# Mutating a nanobody against a Bilophila gp436 family protein

The target is a gp436 family protein from Bilophila: MAGVTVYATPDQLVALFGEDEMLTLAAGADGELDEARITAAIEWASSEADSYLSARYPTPISPVPPILTNVVGDIARYRLTGHNTLENEVILRRYEKAIEWLLRIAKGLADLPGQDAGGESGDGTDGVGITPGARDWT

The starting nanobody, numbered sequentially like the target: EVQLVESGGGLVQAGGSLRLSCAASGSTSNPIISRWYRQAPGKQRELVASIDKGGFTQYVDSVKGRFTISRDNAENTLYLQMNSLKPEDTAVYYCWDLIDGDDDNLYWGQGTQVTVSS

Structure prediction before any mutation:
């Protein structure tokens, strides 16, 4: 934990996905959440996110915007599935969307919130119809 | 521009095997995620198998143990080995890639027909 940058916590994953799903993905031999396995997935996901973000931003990202925590959560959940039978296409779909978002950030087609990278659009979320480079949506 | 072209489809008797290929052209990067989907007549397109660049694979339950997804990165080609084929596997099979491309990242092939006779 010390010296490892992470963009999410195990508690945040439980909040995002619920305890029942997290137990399905990451229960230990005792039937409790395997915190070490969850933490390793979060570290992996945070490192994957950094591989895209470092194209435009100093890493680690600080402060961590909530969208980055959500994206890392989706990637970590995907990593917890491993080489298993697909239980739910949603996990695969959220992983692909997370990677797409990171690619858009790396290419300058979207910006990481709270960072000045000179990109053309905001955080690229579904609910925002922002014209790049304009200040006209007051 | 990235183009995906499937091949290897055809008519096969139940219990037989086919190997589908999907060749990608125009990409300078290996796919981050590759998948096979299929669409039977009158049905929605459904996921069959998925593989990421780390080699992690996932399958829908109906094909587990019979189908194998793999990728040859040197040839930039995605494969689906289909064994123990059933008439229920009859569909058009589509490859799908997520690639770090110039304008878009998601690419679909045109599809290849697989027909399994009983």
């Amino acid at each position: 934990m010390a010296g490892v940058t992470v963009y999410a916590t195990p508690d945040q994953l439980v909040a995002l996905f619920g305890e029942d799903e997290m137990l399905t993905l990451a229960a230990g031999a005792d039937g409790e959440l395997d915190e070490a396995r969850i933490t390793a997935a979060i570290e992996w996901a945070s490192s994957e996110a950094d591989s895209y973000l470092s194209a435009r931003y100093p890493t680690p990202i600080s402060p961590v915007p909530p969208i980055l925590t959500n994206v890392v959560g989706d990637i970590a959940r995907y990593r917890l599935t491993g080489h298993n039978t697909l239980e739910n296409e949603v996990i695969l779909r959220r992983y692909e969307k997370a990677i797409e978002w990171l690619l858009r950030i790396a290419k300058g087609l979207a910006d990481l919130p709270g960072q000045d990278a000179g990109g053309e659009s905001g955080d690229g979320t579904d609910g925002v119809g922002i014209t790049p480079g304009a200040r006209d949506w007051t | 521009e990235v183009q995906l072209v499937e091949s290897g489809g055809g008519l096969v008797q139940a219990g037989g095997s086919l190997r589908l290929s999907c060749a990608a052209s125009g990409s300078t990067s290996n796919p981050i995620i590759s998948r096979w989907y299929r669409q039977a007549p009158g049905k929605q397109r459904e996921l069959v198998a998925s593989i990421d660049k780390g080699g992690f694979t996932q399958y829908v339950d109906s094909v587990k143990g019979r189908f194998t997804i793999s990728r040859d990165n040197a040839e930039n080609t995605l494969y689906l080995q289909m064994n123990s084929l059933k008439p229920e596997d009859t569909a058009v099979y589509y490859c799908w890639d997520l690639i770090d491309g110039d304008d878009d990242n998601l690419y679909w092939g045109q599809g290849t027909q697989v027909t399994v006779s009983s």

All structures and binding effects described here are computed, and none has been measured in a laboratory.

## 1. Thr57→Leu

Problem: What does Thr57→Leu in the nanobody's CDR2 do?

Solution: Predicted binding stays about the same, so the starting design remains the current lead. The backbone of Thr57 hydrogen-bonds to target His83, whereas leucine only grazes target Gly82, His83 and Asn84. The contacts do not explain why losing that bond costs so little.

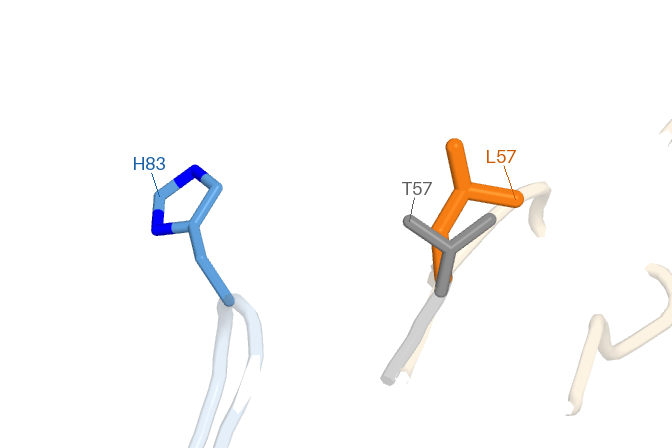
Thr57→Leu near target His83, with the old side chain gray, the new one orange and the target residue blue. Here and below, any dashes link polar atoms that lie close in one sampled model; the text counts only contacts that most of the models share.

## 2. Gln58→Tyr

Problem: How does an aromatic ring fare in CDR2 with Gln58→Tyr?

Solution: The mutation is predicted to impair binding. Gln58 hydrogen-bonds to target Thr81 and rests against target Leu86 and Leu92. Tyrosine keeps only the Leu92 contact, and neighbouring Thr57 loses its bond to target His83. The ring may be too bulky to let CDR2 settle against this target loop.

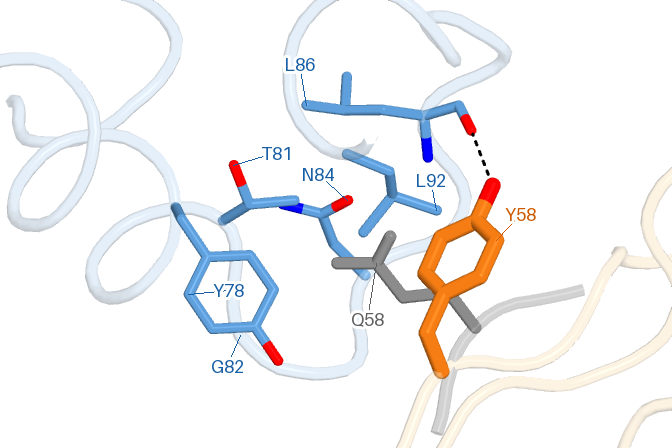
Gln58→Tyr among target Thr81, Leu86 and Leu92.

## 3. Phe56→Leu and Leu98→Trp

Problem: What follows from pairing Phe56→Leu in CDR2 with Leu98→Trp in CDR3?

Solution: Modelled binding is severely impaired, and no reliable complex emerges. In the current lead, Phe56 lies against target Gly82 and His83, and Leu98 against target Glu96. The mutations may leave a gap at the first site or crowd the second, but their effects cannot be separated.

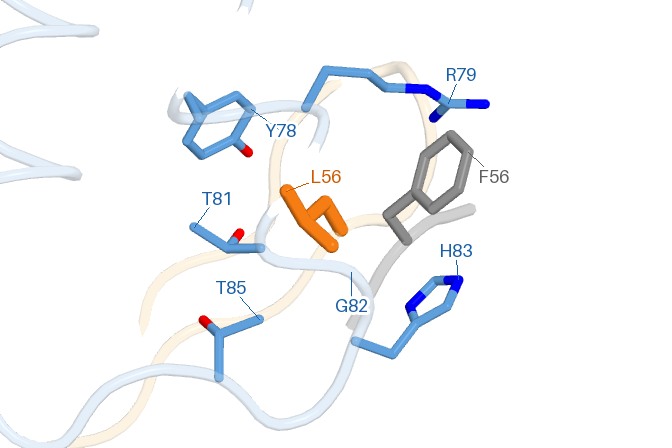
Phe56→Leu near target Tyr78, Arg79, Gly82 and His83.

## 4. Ser50→Arg

Problem: What happens when Ser50→Arg adds a positive charge to CDR2?

Solution: It is expected to impair binding greatly. Ser50 only brushes target Leu92, and the mutant cannot be placed with confidence. There is probably little room for a long, charged side chain beside that hydrophobic residue.

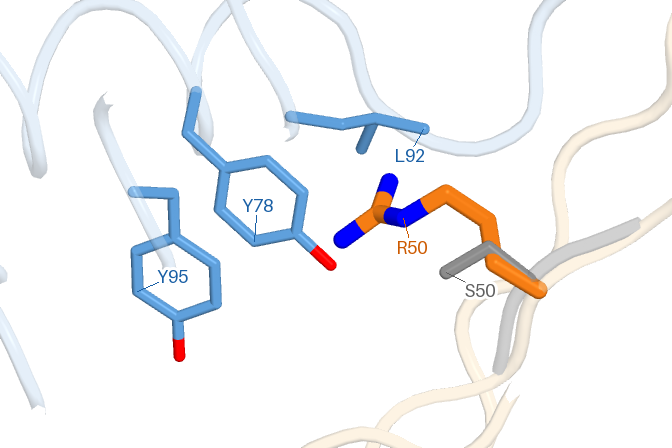
Ser50→Arg overlaid on the lead's pose, with target Tyr78, Leu92 and Tyr95.

## 5. Leu98→Glu

Problem: How does the nanobody respond to Leu98→Glu in CDR3?

Solution: Predicted binding is badly impaired, leaving the mutant's position uncertain. Leu98 sits against target Glu96, so the mutation would bring two carboxylates together. Repulsion and the loss of nonpolar contact are both plausible causes.

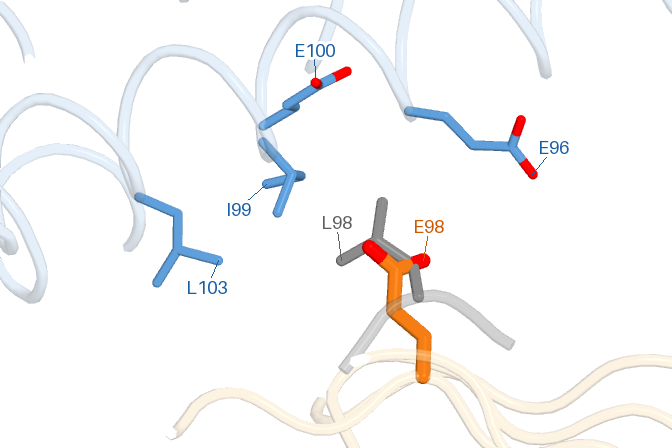
Leu98→Glu with target Glu96, Ile99, Glu100 and Leu103.

## 6. Trp96→Asn

Problem: What is the effect of Trp96→Asn in CDR3?

Solution: The prediction is a large impairment of binding, with no dependable structure. The nanobody's Trp96 lies against the target's Glu96. A small amide presumably cannot replace the broad surface that the indole ring offers this helix.

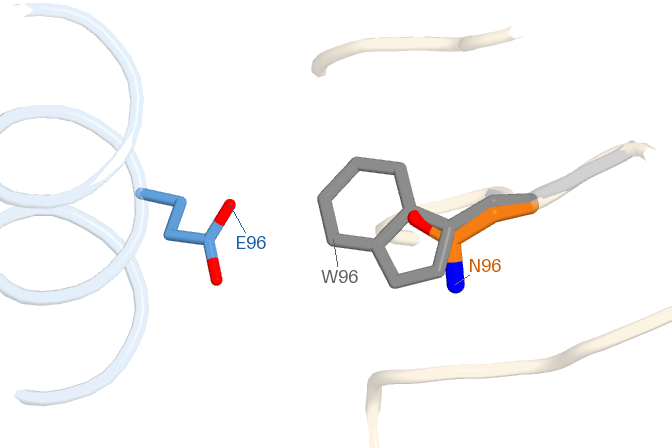
Trp96→Asn overlaid on the lead's pose, beside target Glu96.

## 7. Gln58→Asn and Gly101→Ser

Problem: What do Gln58→Asn in CDR2 and Gly101→Ser in CDR3 do together?

Solution: They are predicted to improve binding, and this mutant becomes the current lead. Asn58 keeps the hydrogen bond to target Thr81 and the contacts with target Leu86 and Leu92. Ser101 keeps the backbone bond to target Lys107. These unchanged contacts do not explain the gain. A shorter amide or a less flexible backbone might help, but neither mutation is tested alone.

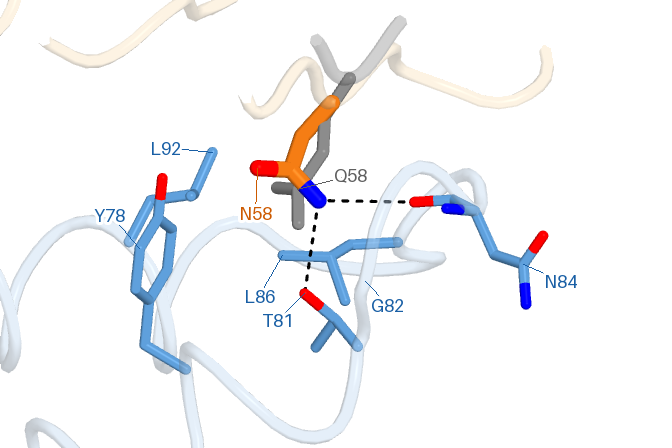
Gln58→Asn among target Thr81, Leu86 and Leu92.

## 8. Arg35→Asp

Problem: What comes of reversing a CDR1 charge with Arg35→Asp?

Solution: Computed binding is heavily impaired, and no convincing complex forms. Arg35 lies against target Leu92, hydrogen-bonds to its backbone and forms a salt bridge with target Glu96. Aspartate is probably too short for the first two contacts and would repel the glutamate.

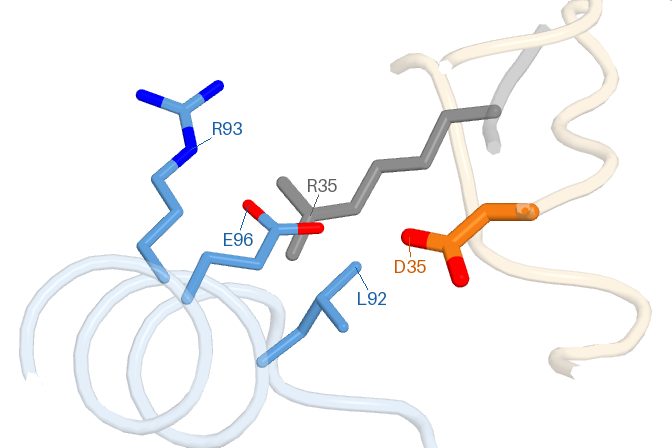
Arg35→Asp with target Leu92, Arg93 and Glu96.

## 9. Arg35→Asn and Asp100→Trp

Problem: How does a mutant with Arg35→Asn in CDR1 and Asp100→Trp in CDR3 compare?

Solution: Its predicted binding is greatly impaired, and its placement is unresolved. The mutations remove the charges behind two salt bridges, from Arg35 to target Glu96 and from Asp100 to target Lys107. Either loss could contribute, as could tryptophan's bulk.

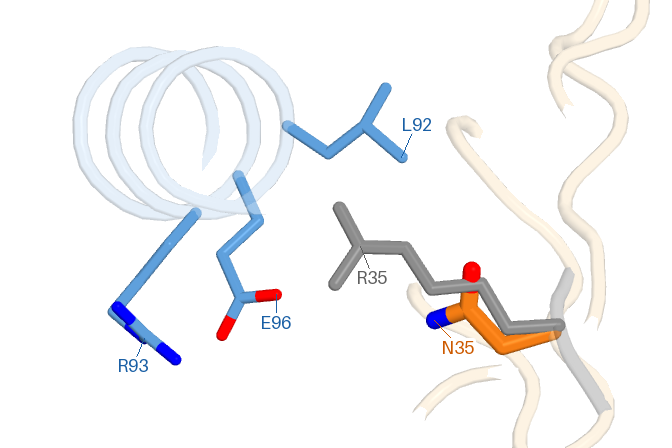
Arg35→Asn overlaid on the lead's pose, with target Leu92, Arg93 and Glu96.

## 10. Arg35→Ile

Problem: What about a hydrophobic residue in CDR1, through Arg35→Ile?

Solution: This is predicted to impair binding severely, with no trustworthy pose. Isoleucine might suit target Leu92, but its side chain can neither hydrogen-bond nor pair with target Glu96. All three replacements suggest that position 35 depends on arginine's reach and positive charge.

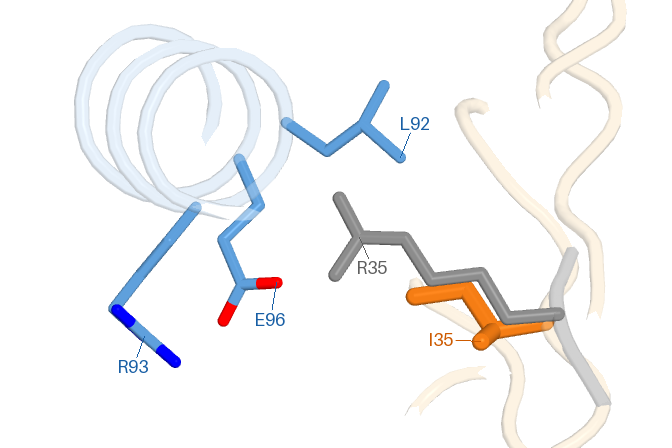
Arg35→Ile overlaid on the lead's pose, near target Leu92, Arg93 and Glu96.

## 11. Asp100→Ser and Asn105→Met

Problem: What results from Asp100→Ser with Asn105→Met, both in CDR3?

Solution: The pair impairs modelled binding. Asp100 rests on target Leu103 and forms a salt bridge with target Lys107, while serine hardly reaches either. Asn105 only skims those residues, whereas methionine settles against target Glu100, Leu103 and Arg104. Elsewhere, framework Leu47 stops packing against target Glu89, and Asn58 loses its bond to target Thr81. The new packing apparently cannot offset the losses.

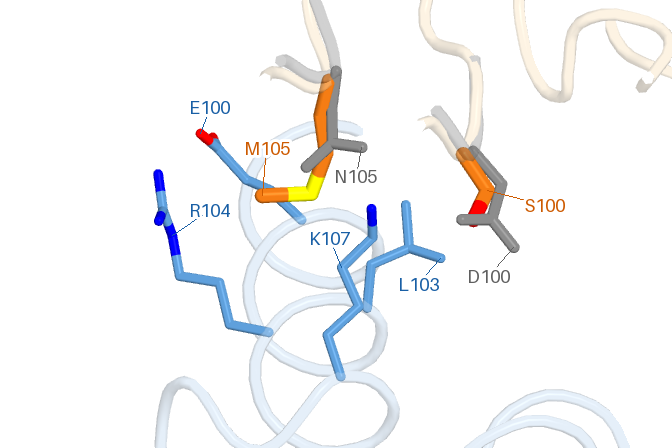
Asp100→Ser and Asn105→Met with target Glu100, Leu103, Arg104 and Lys107.

## 12. Asp100→Gly and Leu106→Phe

Problem: How do the CDR3 mutations Asp100→Gly and Leu106→Phe fare?

Solution: Binding is expected to be strongly impaired, and the complex cannot be modelled reliably. Glycine has no side chain to pair with target Lys107, and phenylalanine may fit poorly where Leu106 meets target Glu100. Either could be responsible.

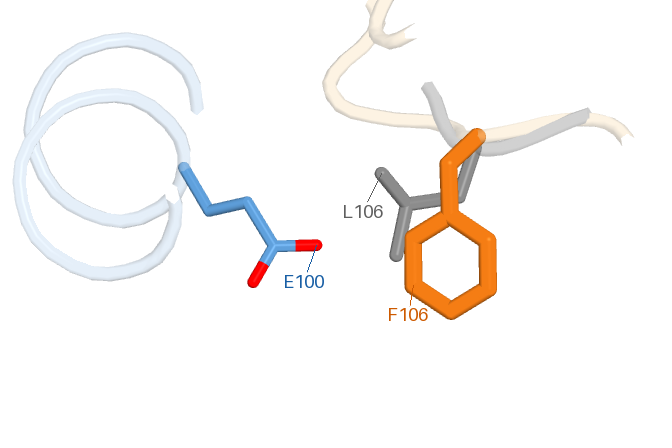
Leu106→Phe overlaid on the lead's pose, beside target Glu100.

## 13. Tyr59→Phe

Problem: What happens when Tyr59→Phe removes a hydroxyl from CDR2?

Solution: Predicted binding improves, and the mutation joins Asn58 and Ser101 in the current lead. Before the change, Tyr59 only grazes target Thr85 and Leu86. Phe59 restores a backbone-to-backbone hydrogen bond with Leu86 that the starting design had. The side chain's role is presumably indirect, perhaps letting the two backbones sit closer.

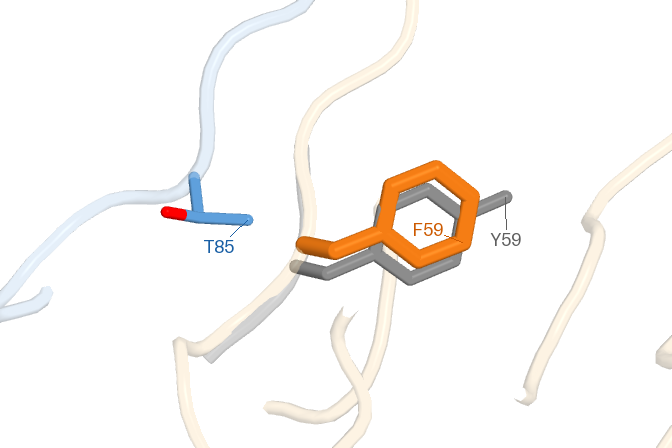
Tyr59→Phe beside target Thr85.

## 14. Asp100→Ile and Asn105→Ser

Problem: What does combining Asp100→Ile and Asn105→Ser in CDR3 do?

Solution: It sharply impairs computed binding and yields no credible pose. Both original residues touch target Leu103 in the current lead, and Asp100 also pairs with target Lys107. Losing that salt bridge is a likely cause, shared by every mutant at position 100, though each carries a second mutation.

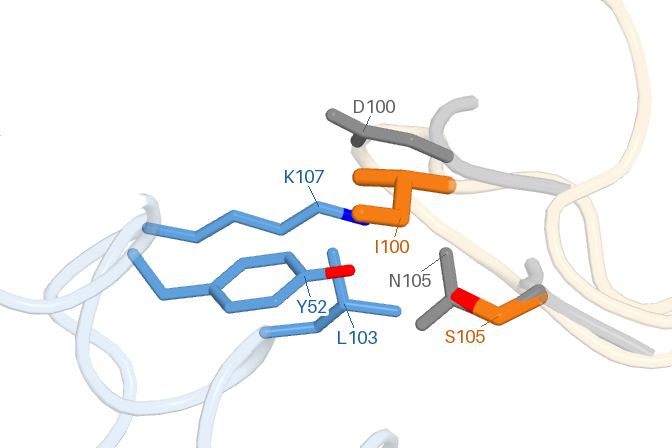
Asp100→Ile and Asn105→Ser overlaid on the lead's pose, with target Tyr52, Leu103 and Lys107.

## 15. Asp52→Gln

Problem: How does Asp52→Gln in CDR2 affect the design?

Solution: A large impairment of binding is predicted, with no clear docking position. Asp52 hydrogen-bonds to target Tyr78. Glutamine can form hydrogen bonds too, but it is longer and neutral, which suggests that this site prefers a short, charged acceptor.

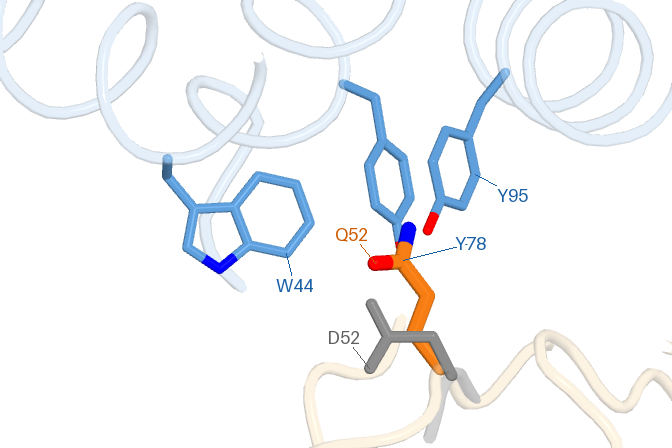
Asp52→Gln overlaid on the lead's pose, with target Trp44, Tyr78 and Tyr95.

## 16. Leu98→Arg and Leu106→Ile

Problem: What follows from Leu98→Arg together with Leu106→Ile in CDR3?

Solution: Modelled binding is greatly impaired, and the mutant's contacts are uncertain. Leu98 nestles against target Glu96 and Ile99, and Leu106 against target Glu100. Arginine might seem a match for these acids, but all three mutants at position 98 are consistent with a preference for leucine's size and nonpolar surface. Ile106 may also contribute.

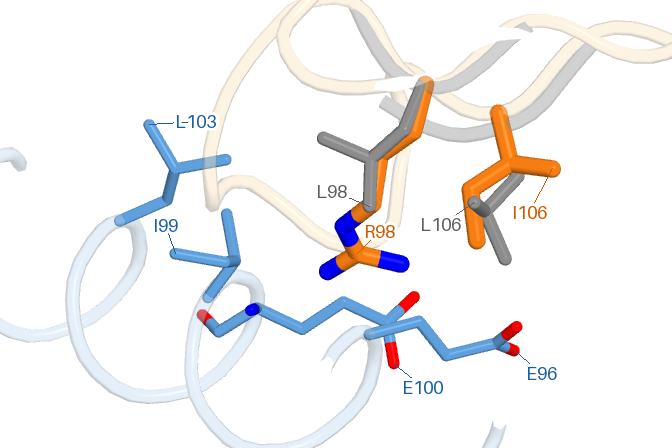
Leu98→Arg and Leu106→Ile overlaid on the lead's pose, with target Glu96, Ile99 and Glu100.

## 17. Phe56→Tyr

Problem: What happens when Phe56→Tyr adds a hydroxyl to CDR2?

Solution: It is predicted to impair binding severely. Phe56 lies against target Tyr78, Arg79 and Gly82, and tyrosine keeps only the last two. Framework Asp61 also loses its hydrogen bond to target Thr85, and Leu98 its contact with target Glu96. Accommodating the hydroxyl may shift the whole nanobody.

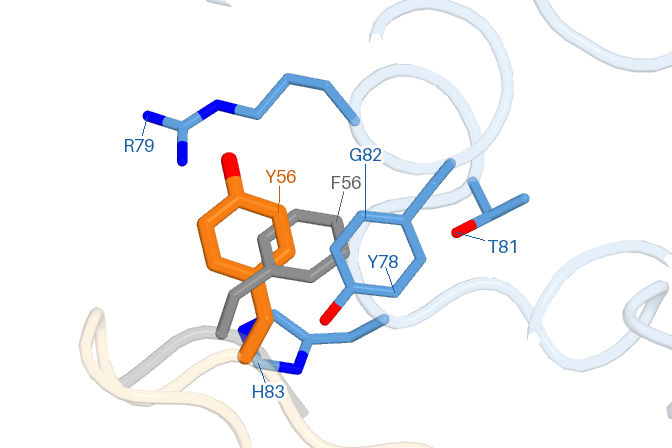
Phe56→Tyr near target Tyr78, Arg79 and Gly82.

## 18. Ser50→Pro and Asp52→Leu

Problem: How do Ser50→Pro and Asp52→Leu act together in CDR2?

Solution: Expected binding is badly impaired, and no reliable complex is found. Leucine cannot reproduce the hydrogen bond from Asp52 to target Tyr78. Ser50 has little contact with target Leu92 to lose, but proline could distort the nanobody's backbone.

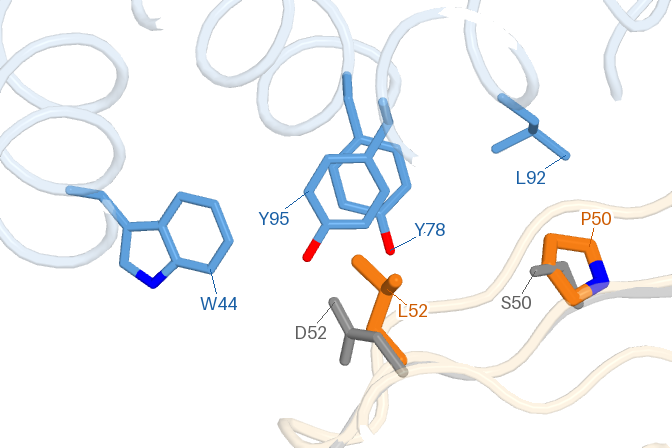
Ser50→Pro and Asp52→Leu overlaid on the lead's pose, with target Trp44, Tyr78, Leu92 and Tyr95.

## What this target wants from a binder

The best design carries Gln58→Asn, Tyr59→Phe and Gly101→Ser: EVQLVESGGGLVQAGGSLRLSCAASGSTSNPIISRWYRQAPGKQRELVASIDKGGFTNFVDSVKGRFTISRDNAENTLYLQMNSLKPEDTAVYYCWDLIDSDDDNLYWGQGTQVTVSS

Its predicted binding is much improved over the start, and its modelled interface is moderately confident.

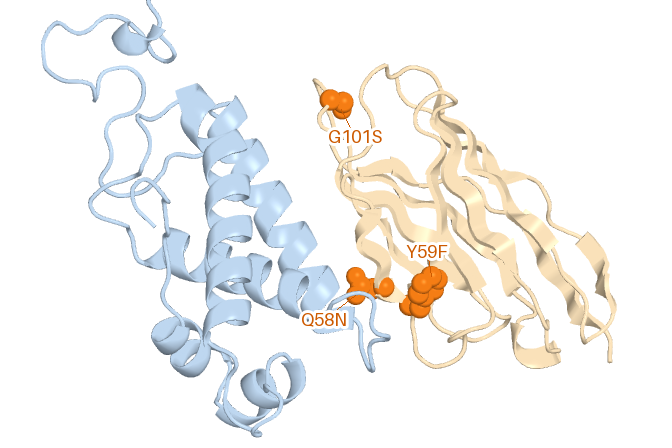
The final complex, with the target pale blue, the nanobody pale orange and the mutated side chains as orange spheres.

Along the target helix from Glu89 to Lys107, the predictions favor two salt bridges with nonpolar packing around them. Nanobody Arg35 pairs with target Glu96, and Asp100 with target Lys107, although the case for Asp100 rests on double mutants. The nanobody's large aromatic Trp96 and medium-sized Leu98 supply packing, as do its untested Ile32, Ile33 and Leu47.

From target Tyr78 to Leu86, the predictions favor a closely fitted CDR2: a small residue at 50, aspartate at 52, phenylalanine at 56 and 59, and an amide at 58, best as asparagine accompanied by Ser101 in CDR3.

They argue against removing either salt bridge, putting charge at nanobody position 98, shrinking Trp96, adding bulk at 50 or 52, and placing tyrosine at 56 or 58.